Client: The target is a cupin domain-containing protein from Ensifer adhaerens.

Target sequence: MEMIRLQGREAGPADNLWLGVSTIEPGGGTTLDASASEKFYVVLTGEVIVSNGSEEVALHRWDSCRFAPGESRALRNGSSEAAMILLAMPLSPSPAAPPKT

Starting minibinder: HIQVHRFDDNPEEDIKFIEFILKMLKAAAKKSGDKELKEAVKKIEKLLKQAKKTKDKKEKRRIIKMIMEIIVKAMKNMVLKAKLAKKKYNVSWH

This is the structural model for those sequences.
């Protein structure tokens, strides 16, 4: 699973958010993890299963979701085709959030 | 609870989401000078204006779907150009 940043940071100036696109191969995804950052995901192509550790929700093309700061998050592609997602996250961590190392 | 938005359930919420994405695409187009992205932004702005004016929900949904197709194509093109420039960022921030 690989992300390409499209806006913000190394991809140029942005005021509040950065944007990235990730391609998730069949059977690919993330571990279950939490961060201080609010996170938005949009399914651009394919489908993605999102989880907070307690529930799973299948997202189809153009569906989107939000994870609150500190909420656990996992993504997986349970389909046989590659999925693409748009990510939008704050440039700055939450004022209360420690930096990730 | 995972906060989920189902596309096509509520056109007014789809429009709000499109406005959010459009703001970021406009900033990208201005900074990069990318002509294809600038054209995509112009098309989205025109269609979004039409979607806001249209009172018929079927027609509004049709226009919103057209906008989403343009957004997806623009994002794919941006990814392709980033890959050709070998700009990768491997992170676990998903």
């Amino acid at each position: 699973m690989e992300m390409i940043r499209l806006q913000g940071r190394e991809a140029g100036p942005a005021d509040n958010l950065w944007l990235g696109v990730s391609t998730i191969e069949p059977g690919g995804g993330t571990t279950l993890d939490a961060s201080a950052s609010e996170k938005f995901y949009v399914v651009l192509t394919g489908e993605v299963i999102v989880s907070n550790g307690s529930e799973e929700v299948a997202l189809h093309r153009w569906d989107s979701c939000r994870f609150a700061p500190g909420e656990s998050r996992a993504l997986r592609n349970g389909s046989s085709e590659a999925a693409m997602i748009l990510l939008a996250m704050p440039l700055s961590p939450s004022p209360a959030a420690p930096p990730k190392t | 609870h995972i906060q989920v938005h189902r596309f096509d359930d509520n056109p007014e919420e789809d429009i709000k989401f499109i406005e959010f994405i459009l703001k970021m695409l406009k900033a990208a187009a201005k900074k990069s000078g990318d002509k294809e992205l600038k054209e995509a932004v112009k098309k989205i702005e025109k269609l979004l204006k039409q979607a806001k004016k249209t009172k018929d929900k079927k027609e509004k949904r049709r226009i919103i779907k057209m906008i989403m197709e343009i957004i997806v194509k623009a994002m794919k093109n941006m990814v392709l150009k980033a890959k050709l420039a070998k700009k990768k960022y491997n992170v676990s921030w998903h």

Consultant: Every structure and binding outcome I describe is predicted, and none is measured.

Client: Would ordering F7T give me a better binder than the starting design?

Consultant: No, a much worse binder is predicted. F7, in the loop after the binder's first strand, rests against target W62 and makes a backbone hydrogen bond to target D63. Threonine keeps both and adds a hydrogen bond to the W62 backbone, but the pose shifts, and binder F20 and M24 lose target L17 and L19, respectively. The phenyl ring may help position the binder.

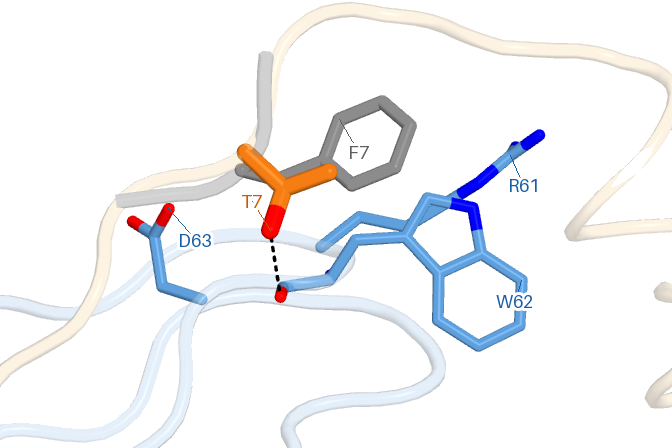
F7T beside target R61, W62 and D63, with the old side chain gray, the new one orange and target residues blue. These views use one predicted model apiece and draw its polar contacts as dashes; a bond that most other predictions lack is treated as absent in the text.

Client: Is M75L a favourable change for binding?

Consultant: Yes, it is predicted to be favourable, and this mutant becomes the incumbent. In the binder's third helix, M75 touches target L44 and L86, whereas leucine touches only L44. A less flexible side chain might suit this hydrophobic patch, but the contacts don't explain the gain.

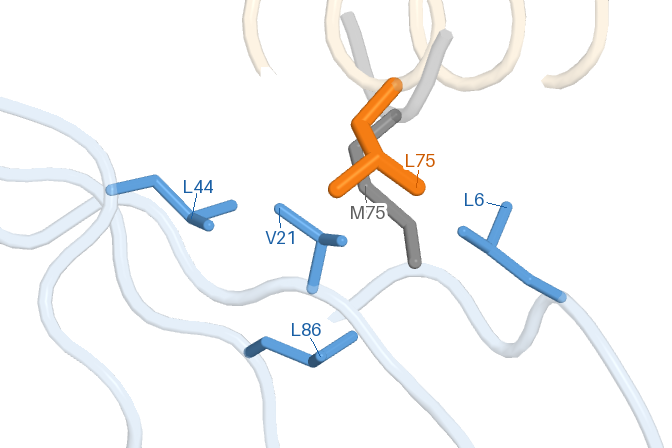
M75L with target L6, V21, L44 and L86.

Client: Estimate whether N90S improves, impairs or maintains binding.

Consultant: It likely maintains binding, so the incumbent stays. Neither asparagine nor serine makes lasting contact with the target from this spot late in the third helix.

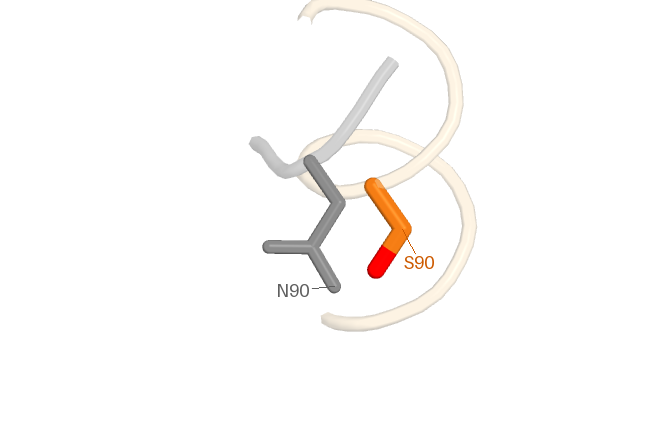
N90S, with no target residue near enough to draw.

Client: Would combining F7H, F20R and K83Q give me a better binder?

Consultant: No, I expect a much worse one. The mutant can't be placed reliably on the target. In the incumbent, F7 lies against target W62, first-helix F20 meets target L17, and third-helix K83 forms a salt bridge with target E2 while touching I4. Making the first two more polar and removing the lysine's charge could each hurt, and I can't separate their effects.

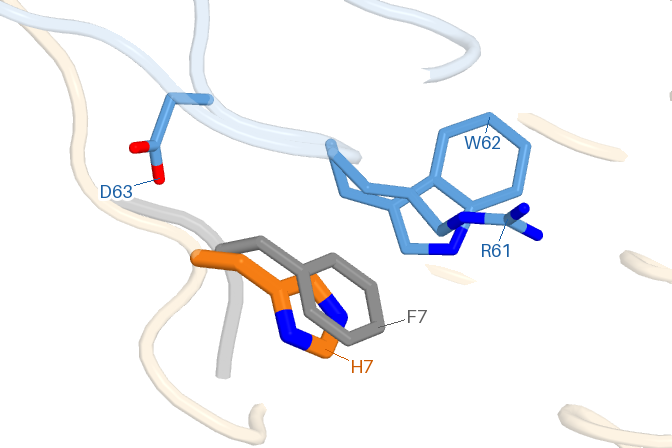
F7H with target R61, W62 and D63.

Client: Could you say whether R6G is favourable?

Consultant: It is predicted to be strongly unfavourable. From its loop, binder R6 forms a salt bridge with target D63 and a hydrogen bond to the backbone of target A58. Glycine has no side chain for either and only grazes D63, while binder V72 also loses target W62. A long, positive side chain seems to anchor this loop.

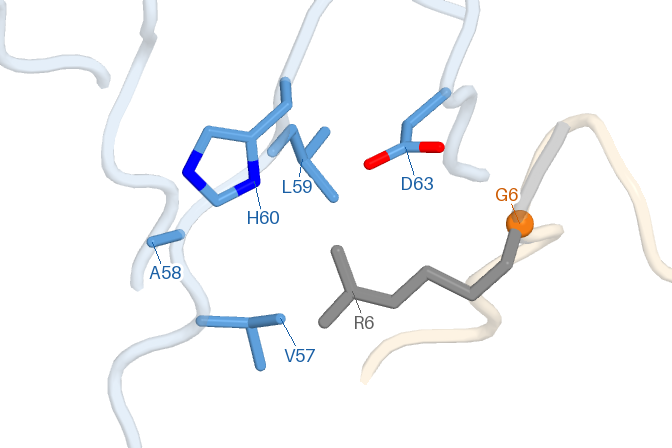
R6G with target V57, A58, L59, H60 and D63.

Client: Does F17W improve, impair or maintain binding?

Consultant: It likely maintains binding and isn't carried forward. Both rings reach from the first helix to target V42, and the mutant adds contact between binder I21 and target L86. There appears to be room for a larger ring, but no reward for it.

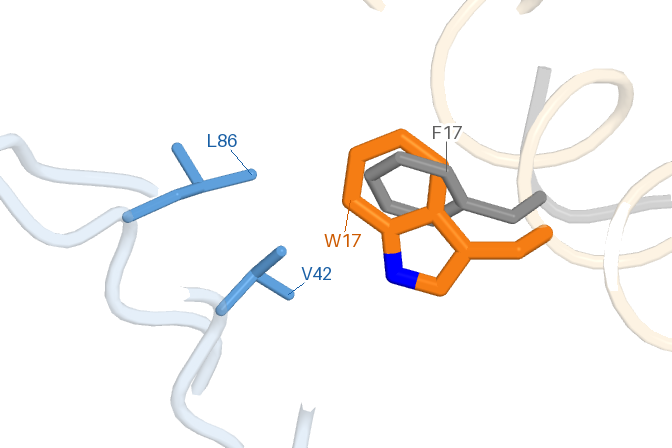
F17W with target V42 and L86.

Client: Would ordering F7W get me a better binder?

Consultant: No, the prediction is a worse binder. Tryptophan keeps the contact with target W62 and the backbone bond to D63, yet the pose moves. Binder E69 and V72 leave W62, V4 leaves target V57, and binder K65 comes close to the like-charged target R61. Since both smaller and larger replacements shift the pose, phenylalanine's particular shape probably matters.

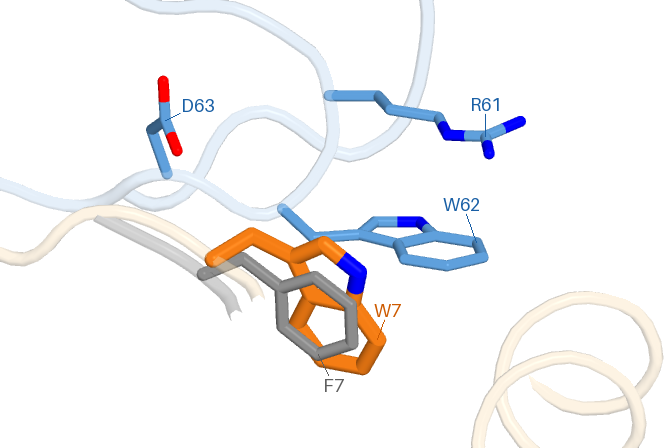
F7W with target R61, W62 and D63.

Client: Are M24L, A28L and N90S favourable together?

Consultant: Yes, the predictions favour them, and all three enter the incumbent. In the first helix, L24 keeps methionine's contact with target L19. A28 only brushed target Q7, whereas L28 lies against L6 and Q7 and makes a backbone hydrogen bond to Q7. S90 stays clear of the target, and binder V72 loses target W62. N90S was neutral alone, so the leucines probably supply the gain, though I can't divide the credit between them.

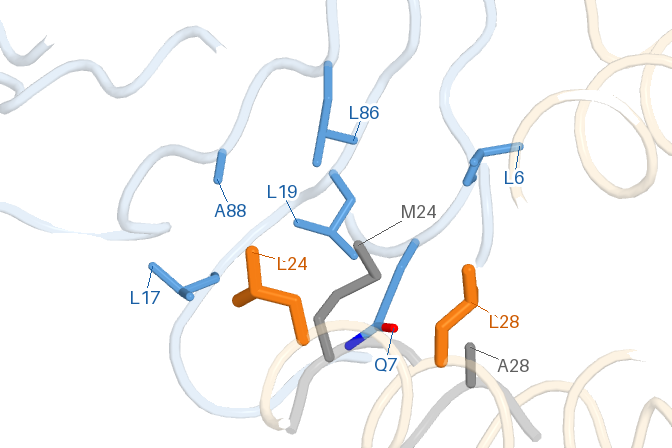
M24L and A28L, with the old binder overlaid on the new pose, near target L6, Q7, L17, L19, L86 and A88.

Client: Estimate what K76Y does to binding.

Consultant: It likely impairs binding, so K76 stays. Lysine and tyrosine both reach target M84 from the third helix, but the mutant loses a backbone hydrogen bond between binder H1 and target E71. The contact at position 76 itself offers no explanation.

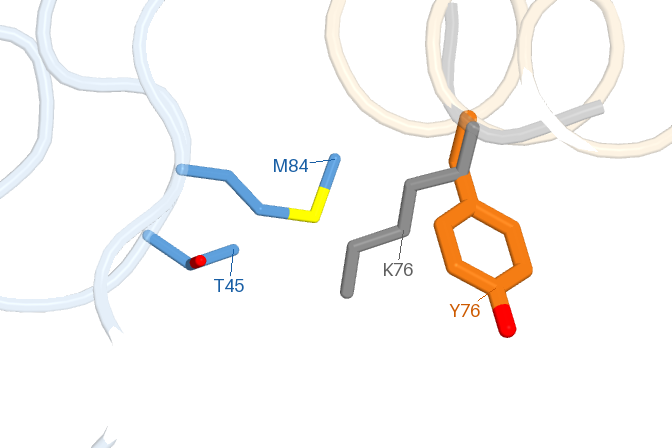
K76Y with target T45 and M84.

Client: Would K31Y give me a better binder than I have now?

Consultant: Yes, a better binder is predicted, and it is the new incumbent. K31, in the first helix, touches target Q7, G12 and P13. Tyrosine instead lies along the target loop of P13, A14 and D15 and hydrogen-bonds to D15. A flat ring with a polar tip plausibly suits a proline and alanine surface ending in an acid. Elsewhere, binder V79 gains target L6, and V4 loses target V57.

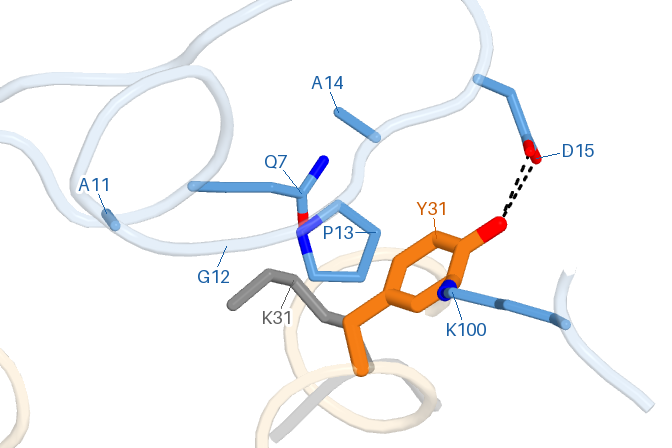
K31Y with target Q7, A11, G12, P13, A14, D15 and K100.

Client: Is the combination of H1Y, M68I and K76Q favourable?

Consultant: No, it is computed to be very unfavourable. At the binder's tip, the backbone hydrogen bond from position 1 switches from target E71 to E55. In the third helix, I68 and Q76 still meet target W62 and M84, respectively. The first helix rearranges its contacts: F17 and I21 gain target W62, but F17 loses S64, L28 its bond to Q7, and Y31 its contact with A14. No single mutation can be blamed.

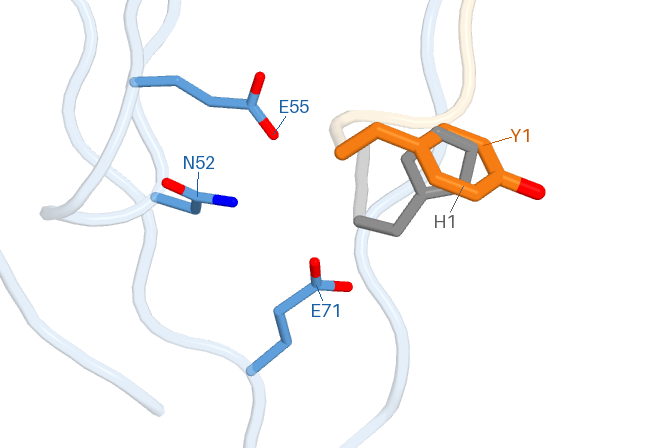
H1Y with target N52, E55 and E71.

Client: Does L24V improve, impair or maintain binding?

Consultant: It likely impairs binding, and we keep leucine. Valine still touches target L19, but binder L28 loses its hydrogen bond to target Q7, Y31 no longer lies against D15, and K83 loses its salt bridge to E2. The shorter, beta-branched side chain may seat the first helix differently.

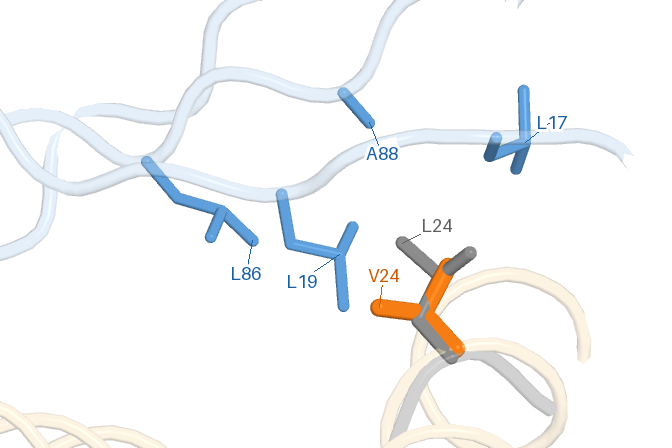
L24V with target L17, L19, L86 and A88.

Client: Would I get a better binder by ordering K83R?

Consultant: No, I expect an equivalent one, so K83 remains. Both residues form a salt bridge with target E2 and lie against target I4. Each has a positive tip on a long aliphatic stem, which probably makes them interchangeable here.

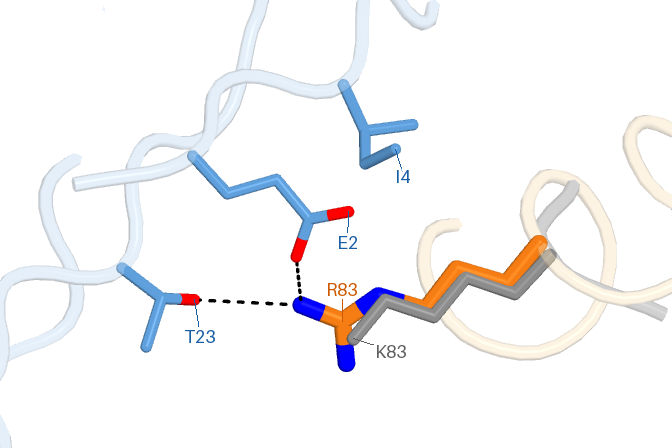
K83R with target E2, I4 and T23.

Client: Could you say whether Q3R, L28Q and M78L together are favourable?

Consultant: They are predicted to be highly unfavourable. In the binder's first strand, R3 keeps the backbone pairing with target R66 but lacks glutamine's additional hydrogen bond. Q28 still touches target Q7 but loses both the backbone bond to it and the contact with L6. L78, in the third helix, meets target L6 as methionine did. Binder Y31 also loses target A14 and its bond to D15. A polar residue at 28 could loosen the first helix, though this mutant doesn't isolate it.

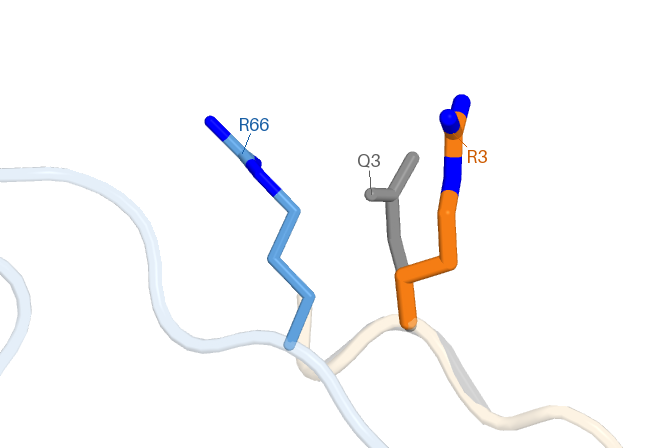
Q3R with target R66.

Client: Estimate the effect on binding of R6K, F17L and A82M.

Consultant: Together they likely maintain binding, and none is adopted. K6 preserves arginine's salt bridge with target D63 and bond to the A58 backbone, supporting the idea that this site wants reach and positive charge. L17 only skims target V42 and S64, where phenylalanine sat firmly, though binder I21 now meets V42. In the third helix, M82 settles against target I4, which alanine hardly reached. Gains and losses may cancel.

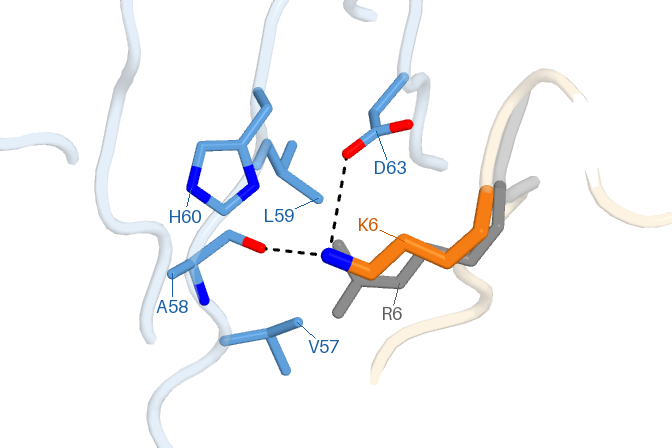
R6K with target V57, A58, L59, H60 and D63.

Client: Would Q3R alone give me a better binder?

Consultant: No, an equivalent binder is predicted, so Q3 stays. Arginine gives up the additional hydrogen bond and brings a positive charge close to target R66, but the backbone pairing survives and may be what counts. The earlier large loss therefore probably involved L28Q, M78L or an interplay among the mutations.

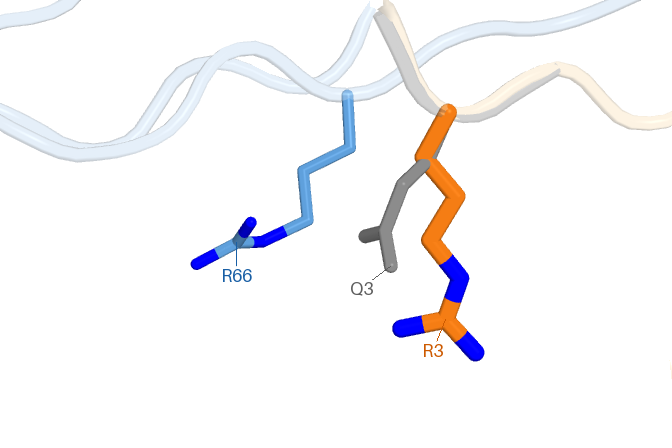
Q3R alone, beside target R66.

Client: Is making R6E, L24F and A82P together a favourable change?

Consultant: No, it is predicted to be severely unfavourable, and no dependable bound arrangement emerges. Glutamate could repel target D63, the partner of binder R6. Phenylalanine adds bulk where L24 meets target L19, and proline could distort the third helix where A82 skirts target I4 and L6. Any of these might contribute.

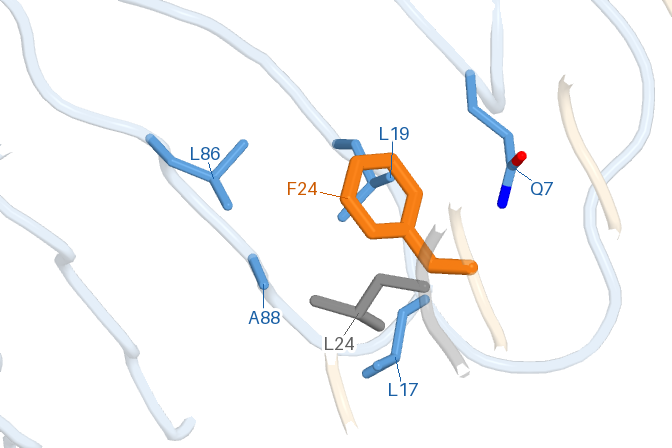
L24F overlaid on the incumbent's pose, with target Q7, L17, L19, L86 and A88.

Client: Does L24W improve, impair or maintain binding?

Consultant: It likely impairs binding, so the incumbent stands. Leucine contacts target L19, while tryptophan spreads across L17, L19, F40, L86 and A88. Touching more of the target doesn't guarantee a better fit. Since valine also fares worse, this hydrophobic site seems to prefer something of leucine's size and shape.

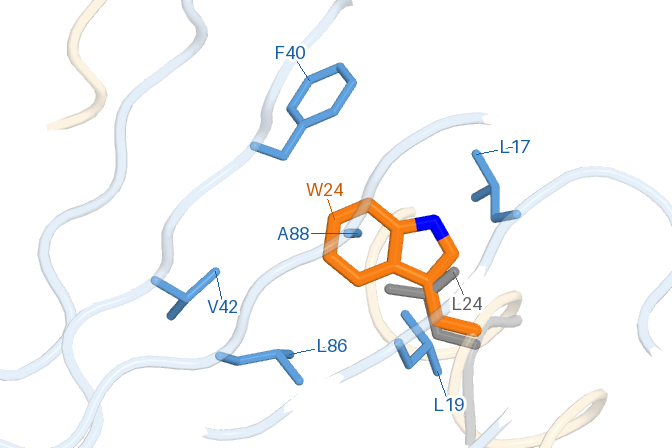
L24W with target L17, L19, F40, V42, L86 and A88.

Client: Which design is best overall?

Consultant: The incumbent carrying M24L, A28L, K31Y, M75L and N90S. It is predicted to bind far better than the start, with a confidently modelled interface.

Final sequence: HIQVHRFDDNPEEDIKFIEFILKLLKALAKYSGDKELKEAVKKIEKLLKQAKKTKDKKEKRRIIKMIMEIIVKALKNMVLKAKLAKKKYSVSWH

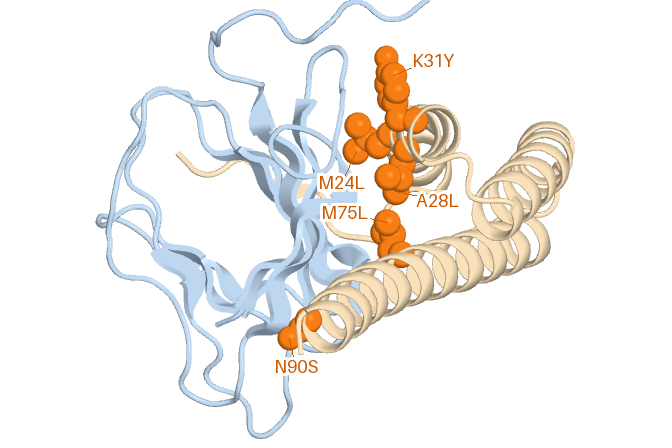
The final complex, with the target pale blue, the binder pale orange and side chains that differ from the start as orange spheres.

Client: What does this target want from a binder?

Consultant: The predictions favour a binder strand whose positions 3 and 5 pair through the backbone with target R66 and S64. After it, they favour a long, positive side chain at 6 for target D63 and phenylalanine at 7 against target W62.

In the first helix, they favour leucines at 24 and 28, facing target L19 and L6, and tyrosine at 31 along the target loop from P13 to D15. In the third, they favour leucine at 75 by target L44 and L86, lysine at 76 by M84, and lysine or arginine at 83 by E2. Binder M68, V72, M78 and V79 supply further hydrophobic contact, while positions 3, 17 and 90 tolerate some change.

They disfavour glycine at 6, threonine or tryptophan at 7, valine or tryptophan at 24, and tyrosine at 76. Glutamate at 6, glutamine at 28 and proline at 82 are suspect, but appear only alongside other mutations.